Our starting design is an antibody Fv, modelled against a fungal Sm domain-containing protein.

The target sequence is: MSEFIGSRISLISKSDIRYVGTLVEINSEASTVSLDNVRSFGTEGRKGGKDEYPPSDVVYEQIVFRGSDVKDLRIEEPVKEKAQPAMPQDPAIIGVSL

The starting heavy and light chains are: VH: EVQLEQSGAELMKPGASVKISCKATGYSIYYVRMEWIKQRPGHSLEWIGEILGVLPETYYNEKVKGKVTFTADASSNTAYMQLSSLTSEDSAVYYCARLLPDEDYWGQGTTLTVSS VL: DIELTQSPATLSVTPGDSVSLSCRASQSVSDRLHWYQQKSHESPRLLIKYADVRMSGIPSRFSGSGSGTDFTLSINSVETEDFGVYFCQQDYGLPITFGGGTKLDIK

Predicted starting complex, target first:
Amino acid sequence: MSEFIGSRISLISKSDIRYVGTLVEINSEASTVSLDNVRSFGTEGRKGGKDEYPPSDVVYEQIVFRGSDVKDLRIEEPVKEKAQPAMPQDPAIIGVSL
Amino acid sequence: EVQLEQSGAELMKPGASVKISCKATGYSIYYVRMEWIKQRPGHSLEWIGEILGVLPETYYNEKVKGKVTFTADASSNTAYMQLSSLTSEDSAVYYCARLLPDEDYWGQGTTLTVSS
Amino acid sequence: DIELTQSPATLSVTPGDSVSLSCRASQSVSDRLHWYQQKSHESPRLLIKYADVRMSGIPSRFSGSGSGTDFTLSINSVETEDFGVYFCQQDYGLPITFGGGTKLDIK
């Protein structure tokens, strides 16, 4: 259960739209699933080429999904720590902002 | 390969309870909506309801309210349907199914016979 | 509940005949009407999704049409493997419902 929190997951809604985001909460009392940094990939041909919803490049900070409208969840990527950029050893560098 | 494997046929007496299992391979049933469907001999398919195990979220057809309980167990990757207070009207083949329109998967069916 | 009424209940045909199976919904289900085939002693199998989209591996002699309340499954030149029962199903609303089925029999 908790091992999925923080993972990148794929959520398919009852409208056949696939969303990808970071799973941050499954709330049983409210019947909700919350994803962070969410992107919609649309229906991806699941509707046979008719009334398809296109993918979007927009990234939403958070989307809360009603549980009754979720068809499935799948792990896309396990939890990963953000890689830190390599820093050259250069004596001219006196400060770095990440 | 996705497969749904159901428990074997059951012969039961009126008033008893039975628990039908549906084990998935090839995906995690806890995170995917599972449908349960009844088919009496020579009759159409009747939707009993559905479960999304992770919430959990269940929906039961009003016609079976109080008779049926769905559960799902993540560790065994198995969904269950329990029927209580069995009558001859419960004699049927019962299916578990994953009904995604781009792909559908059905269990092989579990035959339940209730006779006195 | 959204009722699906299929007609006729039984079609008796000779291989090579072309047939049409009707499914009527009690209220609009938009395009969320799907067709299944069930052969004797088998689980159902999805043929057509969203009224008119043939599933992969389904022969081109099967086609679907309609929207809203009136839907048709057509089989051009029935083959012996096509005999069985055909169900329509809607997932526009809960509860999910199936039609009563049309049995396609050999004449």
């Amino acid at each position: 259960m908790s091992e999925f929190i923080g993972s990148r997951i794929s959520l398919i809604s009852k409208s056949d739209i696939r969303y990808v985001g970071t799973l941050v909460e499954i709330n049983s009392e409210a019947s909700t699933v919350s994803l962070d940094n969410v992107r919609s990939f649309g229906t991806e041909g699941r509707k046979g080429g008719k009334d398809e919803y296109p993918p979007s490049d927009v990234v939403y900070e958070q989307i809360v999904f009603r549980g009754s409208d979720v068809k499935d969840l799948r792990i896309e990527e396990p939890v990963k720590e953000k890689a830190q950029p390599a820093m050259p050893q250069d004596p001219a560098i006196i400060g770095v902002s990440l | 390969e996705v497969q749904l494997e159901q428990s074997g046929a059951e012969l039961m007496k009126p008033g008893a309870s039975v628990k039908i299992s549906c084990k998935a391979t090839g995906y995690s049933i806890y995170y995917v909506r599972m449908e349960w469907i009844k088919q009496r001999p020579g009759h159409s398919l009747e939707w009993i309801g559905e479960i999304l195990g992770v919430l959990p979220e269940t929906y039961y057809n009003e016609k079976v309210k109080g008779k049926v309980t769905f559960t799902a167990d993540a560790s065994s990757n198995t969904a269950y349907m329990q029927l209580s207070s069995l009558t001859s009207e419960d004699s049927a083949v019962y299916y578990c199914a994953r009904l995604l329109p781009d792909e559908d998967y059905w269990g092989q069916g579990t035959t339940l016979t209730v006779s006195s | 509940d959204i009722e699906l009424t299929q007609s006729p209940a039984t079609l008796s045909v000779t291989p090579g005949d072309s047939v049409s199976l009707s499914c009527r919904a009690s209220q609009s289900v938009s395009d969320r009407l799907h067709w299944y085939q069930q052969k004797s002693h088998e689980s159902p199998r999805l043929l057509i999704k969203y009224a008119d989209v043939r599933m992969s591996g389904i022969p081109s002699r099967f086609s679907g049409s309609g929207s809203g309340t009136d839907f048709t499954l057509s089989i051009n030149s029935v083959e012996t493997e096509d005999f069985g029962v055909y169900f329509c199903q809607q997932d526009y609303g809960l509860p999910i419902t199936f039609g009563g089925g049309t049995k396609l029999d050999i004449k």

Numbering is sequential along each chain, not by an antibody scheme. Every structure and binding outcome here is computed, with none measured.

The heavy CDR-H1 and CDR-H2 loops lie against the target's Phe4, Ile26, Val70 and Leu73, with heavy Tyr31 and Arg33 making backbone hydrogen bonds to a target strand. Heavy Glu50 pairs with target Lys14, and heavy Arg98 with target Asp72. The light chain meets a basic target loop running from Arg46 to Lys50.

We begin in CDR-H1, where changing heavy tyrosine 31 to leucine gives a stronger predicted binder. Leucine keeps tyrosine's packing on target Phe4 and Leu73 and its backbone hydrogen bond to Leu73, and also reaches Ile75. A compact, branched side chain probably suits this hydrophobic patch. Elsewhere, heavy Asp102 gains a salt bridge to target Arg46. This mutant becomes the current lead.

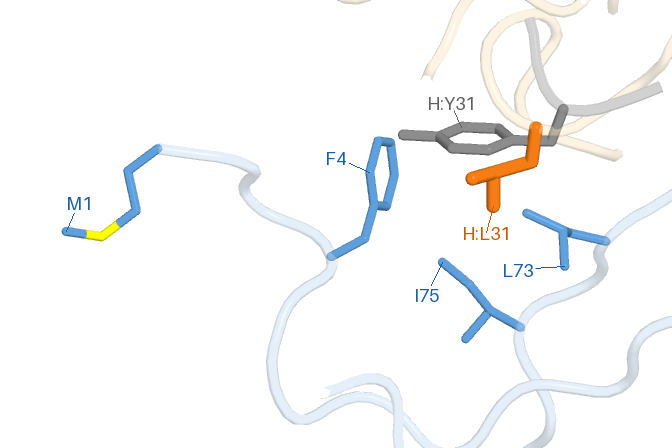
Heavy tyrosine 31 (gray) to leucine (orange), with target Met1, Phe4, Leu73 and Ile75 in blue. The close-ups each come from a single predicted structure, whose polar contacts are dashed; the text follows the consensus of the predictions, so the two can differ.

Once heavy leucine 31 goes to asparagine and heavy leucine 55 to histidine, the Fv is predicted to bind far more loosely. It has no reliable placement on the target. Leu31 sat on the hydrophobic patch and Leu55, in CDR-H2, against target Ser31 and Gly67. Both replacements are more polar, but we cannot divide the blame.

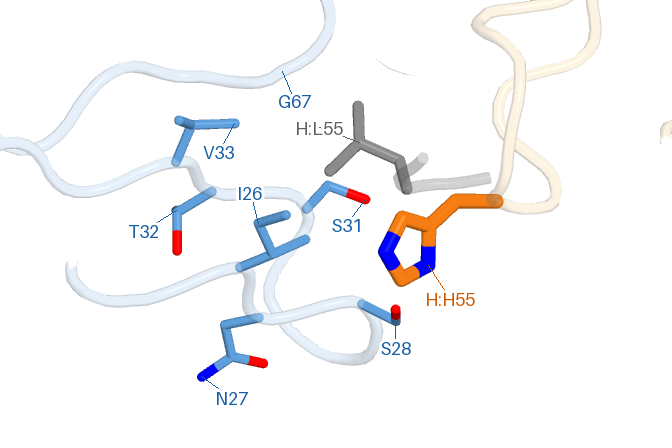
Heavy leucine 55 to histidine, laid onto the earlier pose, near target Ile26, Ser31 and Gly67.

It would seem that changing light lysine 49 to glutamate lowers predicted affinity. This framework lysine only grazes target Arg46, and glutamate finds no lasting partner despite its complementary charge. Heavy Asp102 also loses its salt bridge to Arg46, which may be the cost.

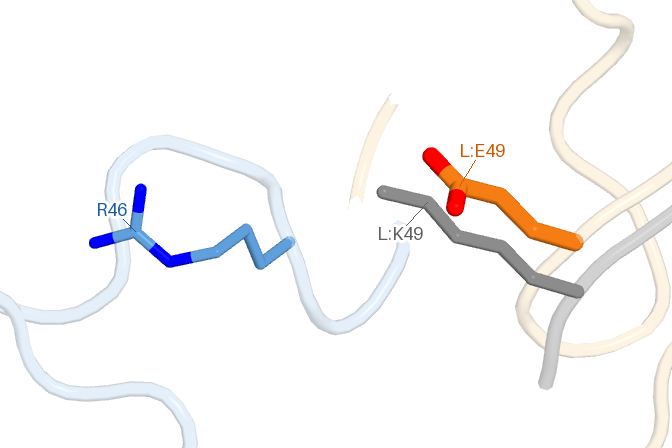
Light lysine 49 to glutamate, beside target Arg46.

From what the model says, changing heavy leucine 31 to lysine likely diminishes binding greatly. No convincing complex emerges. Leucine's neighbours are target Phe4, Leu73 and Ile75, whose side chains presumably offer nothing to offset a charge.

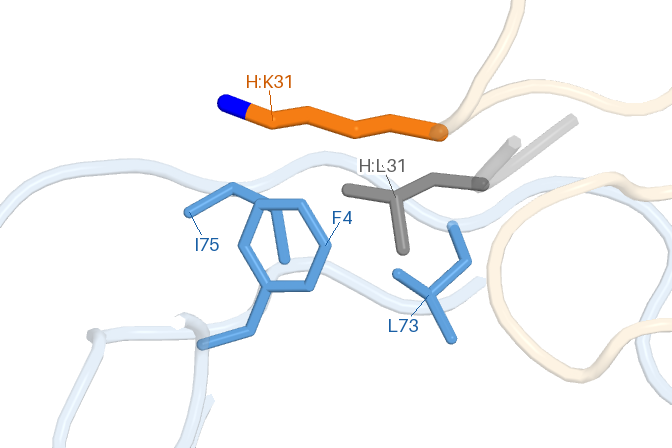
Heavy leucine 31 to lysine, with target Phe4, Leu73 and Ile75.

Changing heavy arginine 98 to tyrosine and light tyrosine 50 to glutamate should leave a much weaker binder, by prediction. The docking becomes uncertain. Arg98, in CDR-H3, supplied the salt bridge to target Asp72, which tyrosine cannot make. Tyr50, in CDR-L2, hydrogen-bonded to target Asp16 and lay against Arg46 and Lys47; glutamate could repel that aspartate. Either change might be responsible.

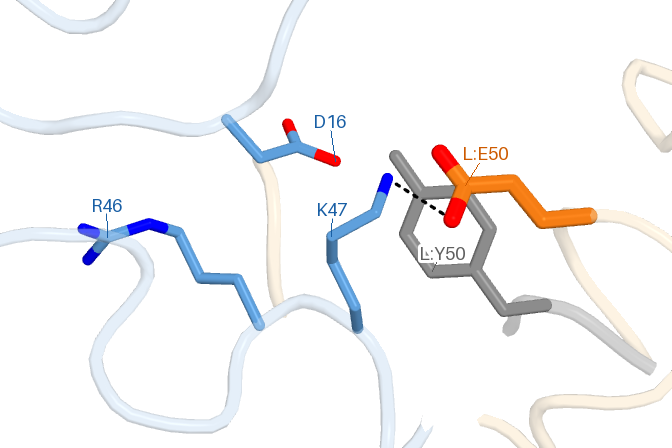
Light tyrosine 50 to glutamate, with target Asp16, Arg46 and Lys47.

With heavy glutamate 57 changed to aspartate, the Fv is predicted to bind much more tightly. This CDR-H2 residue still touches target Ser68 but gives up a hydrogen bond to its backbone, while heavy Arg33 regains contact with target Lys71. The shorter acid may fit more easily, though the contacts hardly explain so large a gain. This is now the current lead.

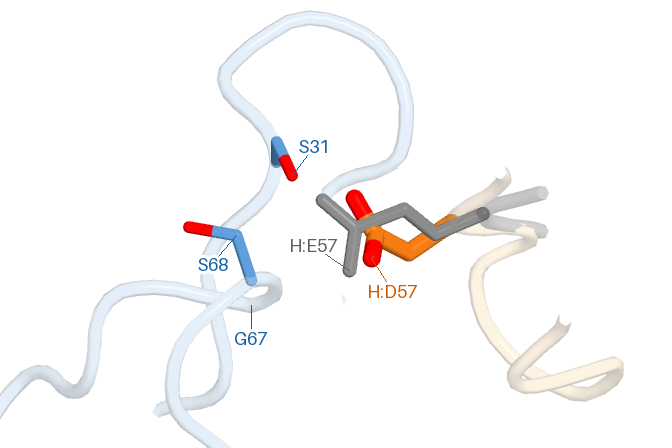
Heavy glutamate 57 to aspartate, near target Ser31, Gly67 and Ser68.

Changing heavy leucine 31 to phenylalanine appears to lower predicted affinity. The ring touches the same target residues, Phe4, Leu73 and Ile75, and the backbone bond survives. Nearby, heavy Leu99 gains a backbone hydrogen bond to target Lys71, but heavy Arg33 loses one to Asp72 and heavy Val54 leaves Ile26. Perhaps an aromatic ring is bulky enough to shift its neighbours, which would also fit leucine's advantage over tyrosine.

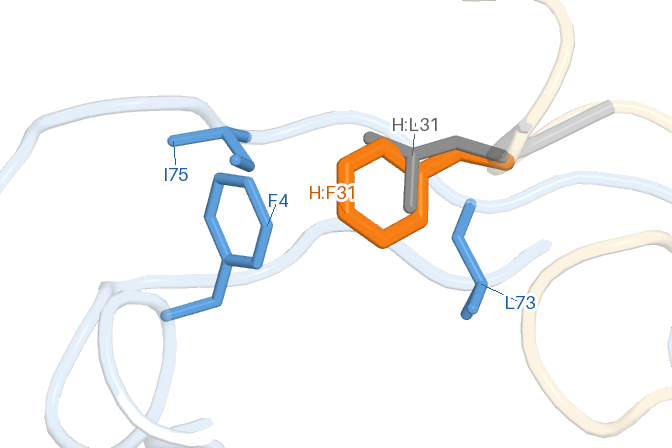
Heavy leucine 31 to phenylalanine, with target Phe4, Leu73 and Ile75.

According to the model, changing light arginine 32 to leucine likely weakens binding. This CDR-L1 arginine hydrogen-bonds to the backbone of target Lys14, which a leucine side chain cannot do, and the replacement holds no stable contact. That bond seems worth having, even with the positive target Lys71 close by.

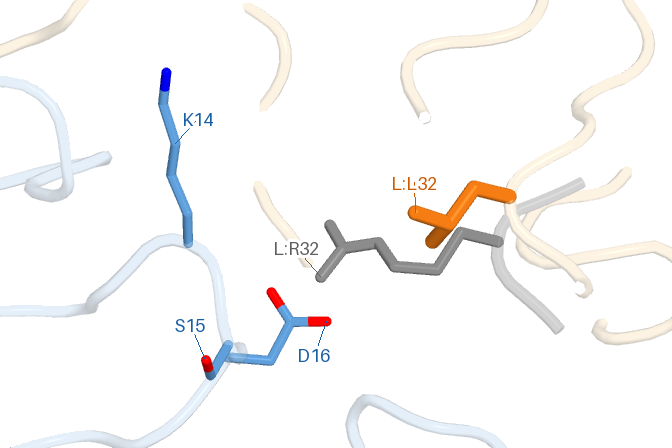
Light arginine 32 to leucine, beside target Lys14, Ser15 and Asp16.

Changing heavy leucine 100 to lysine leaves a weaker predicted binder. In CDR-H3, leucine merely brushes target Lys71 and Asp72, whereas lysine forms a salt bridge with Asp72. The contacts alone don't explain the loss. Possibly the extra charge is unwelcome near target Lys71 and heavy Arg98, which already pairs with that aspartate.

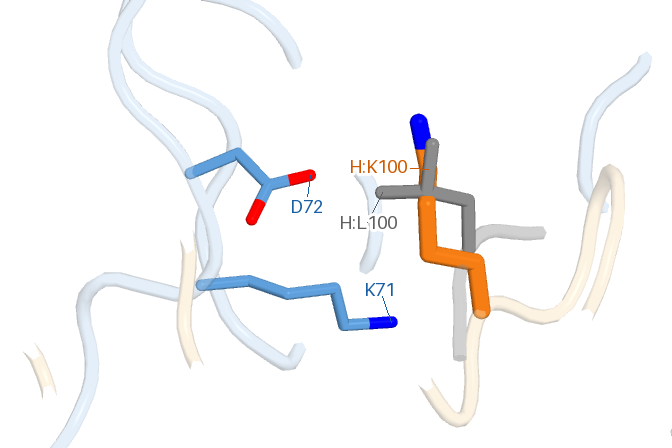
Heavy leucine 100 to lysine, with target Lys71 and Asp72.

Once heavy glutamate 50 becomes phenylalanine and heavy leucine 55 becomes glycine, predicted binding is far looser. The model cannot settle on a complex. Phenylalanine cannot replace the salt bridge to target Lys14, and glycine has no side chain to rest on target Ile26, Ser31 and Gly67. These CDR-H2 changes come together, so their costs stay entangled.

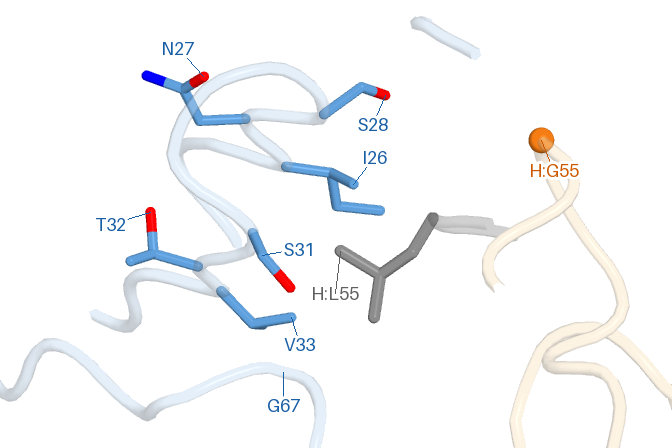
Heavy leucine 55 to glycine, laid onto the earlier pose, near target Ile26, Ser31 and Gly67.

It seems that changing heavy valine 54 to leucine and heavy leucine 99 to arginine raises predicted affinity. At 54, in CDR-H2, the longer side chain keeps target Phe4 and Ile26 and adds Leu73. At 99, in CDR-H3, both old and new residues just skim target Lys71. Heavy Val32 and Arg33 lose contacts with target Asp72. Fuller hydrophobic packing is a plausible explanation, but neither change is tested alone. Both go into the current lead.

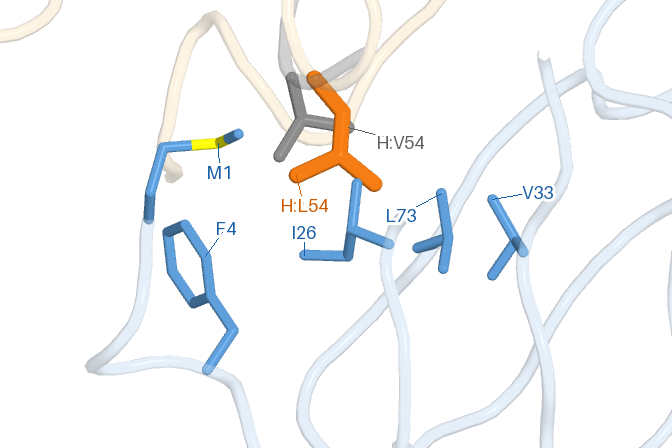
Heavy valine 54 to leucine, with target Phe4, Ile26 and Leu73.

On this new background, the model says that changing heavy leucine 31 to lysine likely cuts binding sharply. Again the Fv finds no dependable position, consistent with a charge being poorly tolerated against target Phe4, Leu73 and Ile75.

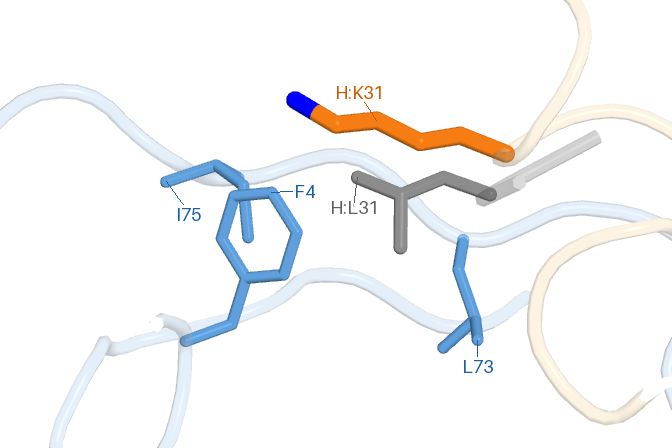
Heavy leucine 31 to lysine, among target Phe4, Leu73 and Ile75.

Changing heavy proline 101 to leucine leaves about as good a predicted binder. This CDR-H3 position keeps its contacts with target Asp16 and Arg46 and drops Ile12, suggesting some tolerance here. The current lead keeps proline.

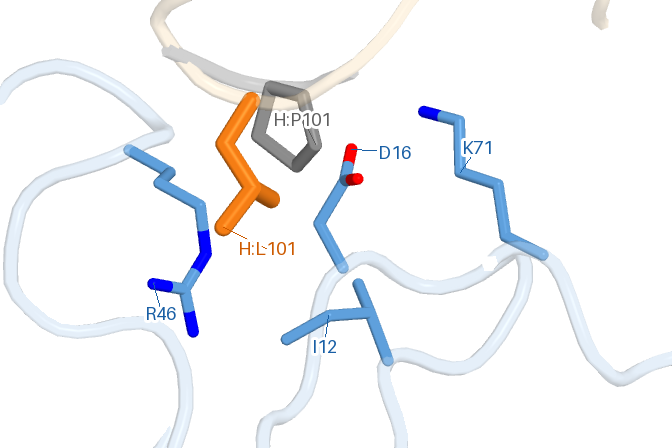
Heavy proline 101 to leucine, with target Ile12, Asp16 and Arg46.

Once we change heavy leucine 55 to isoleucine and heavy aspartate 102 to serine, the Fv is expected to bind more loosely. Isoleucine keeps target Val33, Gly67 and the backbone bond to Ser28, trading Ser31 for Ile26. Serine, uncharged, scarcely reaches target Arg46, against which aspartate rested. Heavy Asp57 gains a hydrogen bond to target Ser31, but light Asp31 loses a salt bridge to Lys47. A weaker hold on the basic loop may be the cause, though neither change is isolated.

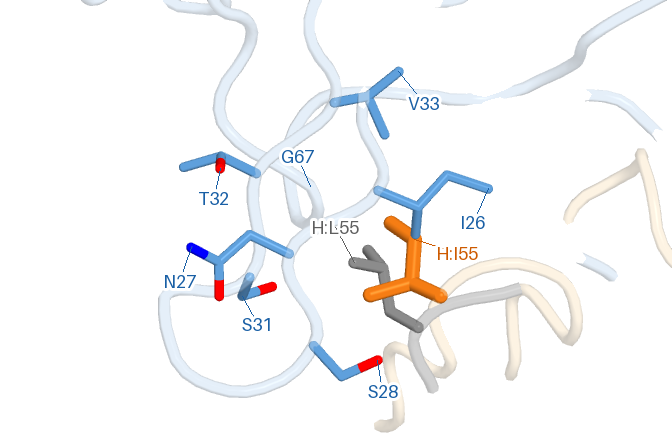
Heavy leucine 55 to isoleucine, with target Ile26, Ser28, Val33 and Gly67.

Changing heavy serine 28 to aspartate would seem to lower predicted affinity. This CDR-H1 serine lies against target Phe4, while aspartate makes only glancing contact, perhaps because a carboxylate is a poor partner for that ring. The salt bridge between light Asp31 and target Lys47 also disappears.

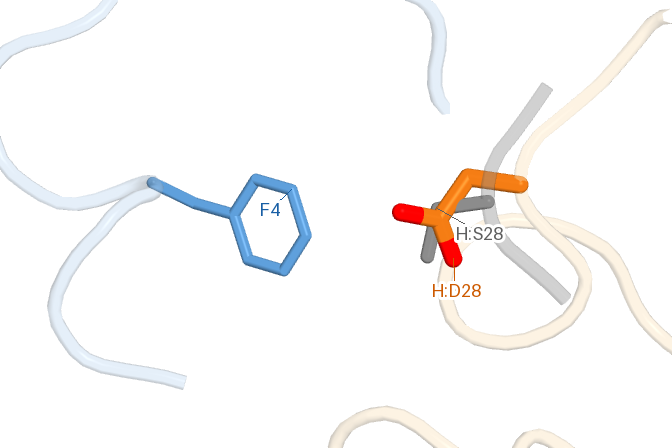
Heavy serine 28 to aspartate, beside target Phe4.

The best design overall therefore carries four heavy-chain changes: tyrosine 31 to leucine, valine 54 to leucine, glutamate 57 to aspartate and leucine 99 to arginine. Its interface is confidently modelled, and its predicted binding is far better than at the start.

Its sequences are: VH: EVQLEQSGAELMKPGASVKISCKATGYSIYLVRMEWIKQRPGHSLEWIGEILGLLPDTYYNEKVKGKVTFTADASSNTAYMQLSSLTSEDSAVYYCARRLPDEDYWGQGTTLTVSS VL: DIELTQSPATLSVTPGDSVSLSCRASQSVSDRLHWYQQKSHESPRLLIKYADVRMSGIPSRFSGSGSGTDFTLSINSVETEDFGVYFCQQDYGLPITFGGGTKLDIK

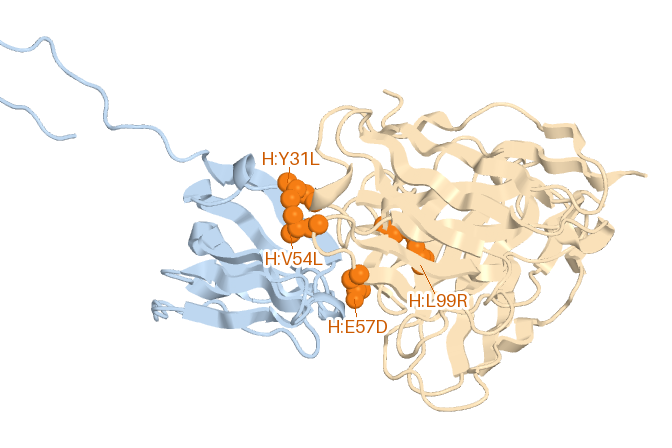
The final complex, with the target pale blue, the Fv pale orange and the changed side chains as orange spheres.

So what does this target want? The predictions favor aliphatic packing on its Phe4, Ile26, Leu73 and Ile75: leucine at heavy 31 and, less certainly, at heavy 54 and 55. They favor aspartate over glutamate at heavy 57, by target Ser68, and a hydrogen-bonding arginine at light 32, by the Lys14 backbone.

Around that patch, they support keeping heavy Glu50 for target Lys14, heavy Arg98 for Asp72, light Tyr50 for Asp16 and heavy Asp102 for Arg46, although each was changed only alongside another residue. They disfavor lysine or an aromatic ring at heavy 31, and aspartate at heavy 28. They also warn against adding a charge simply because its opposite is nearby, as with glutamate at light 49 or lysine at heavy 100.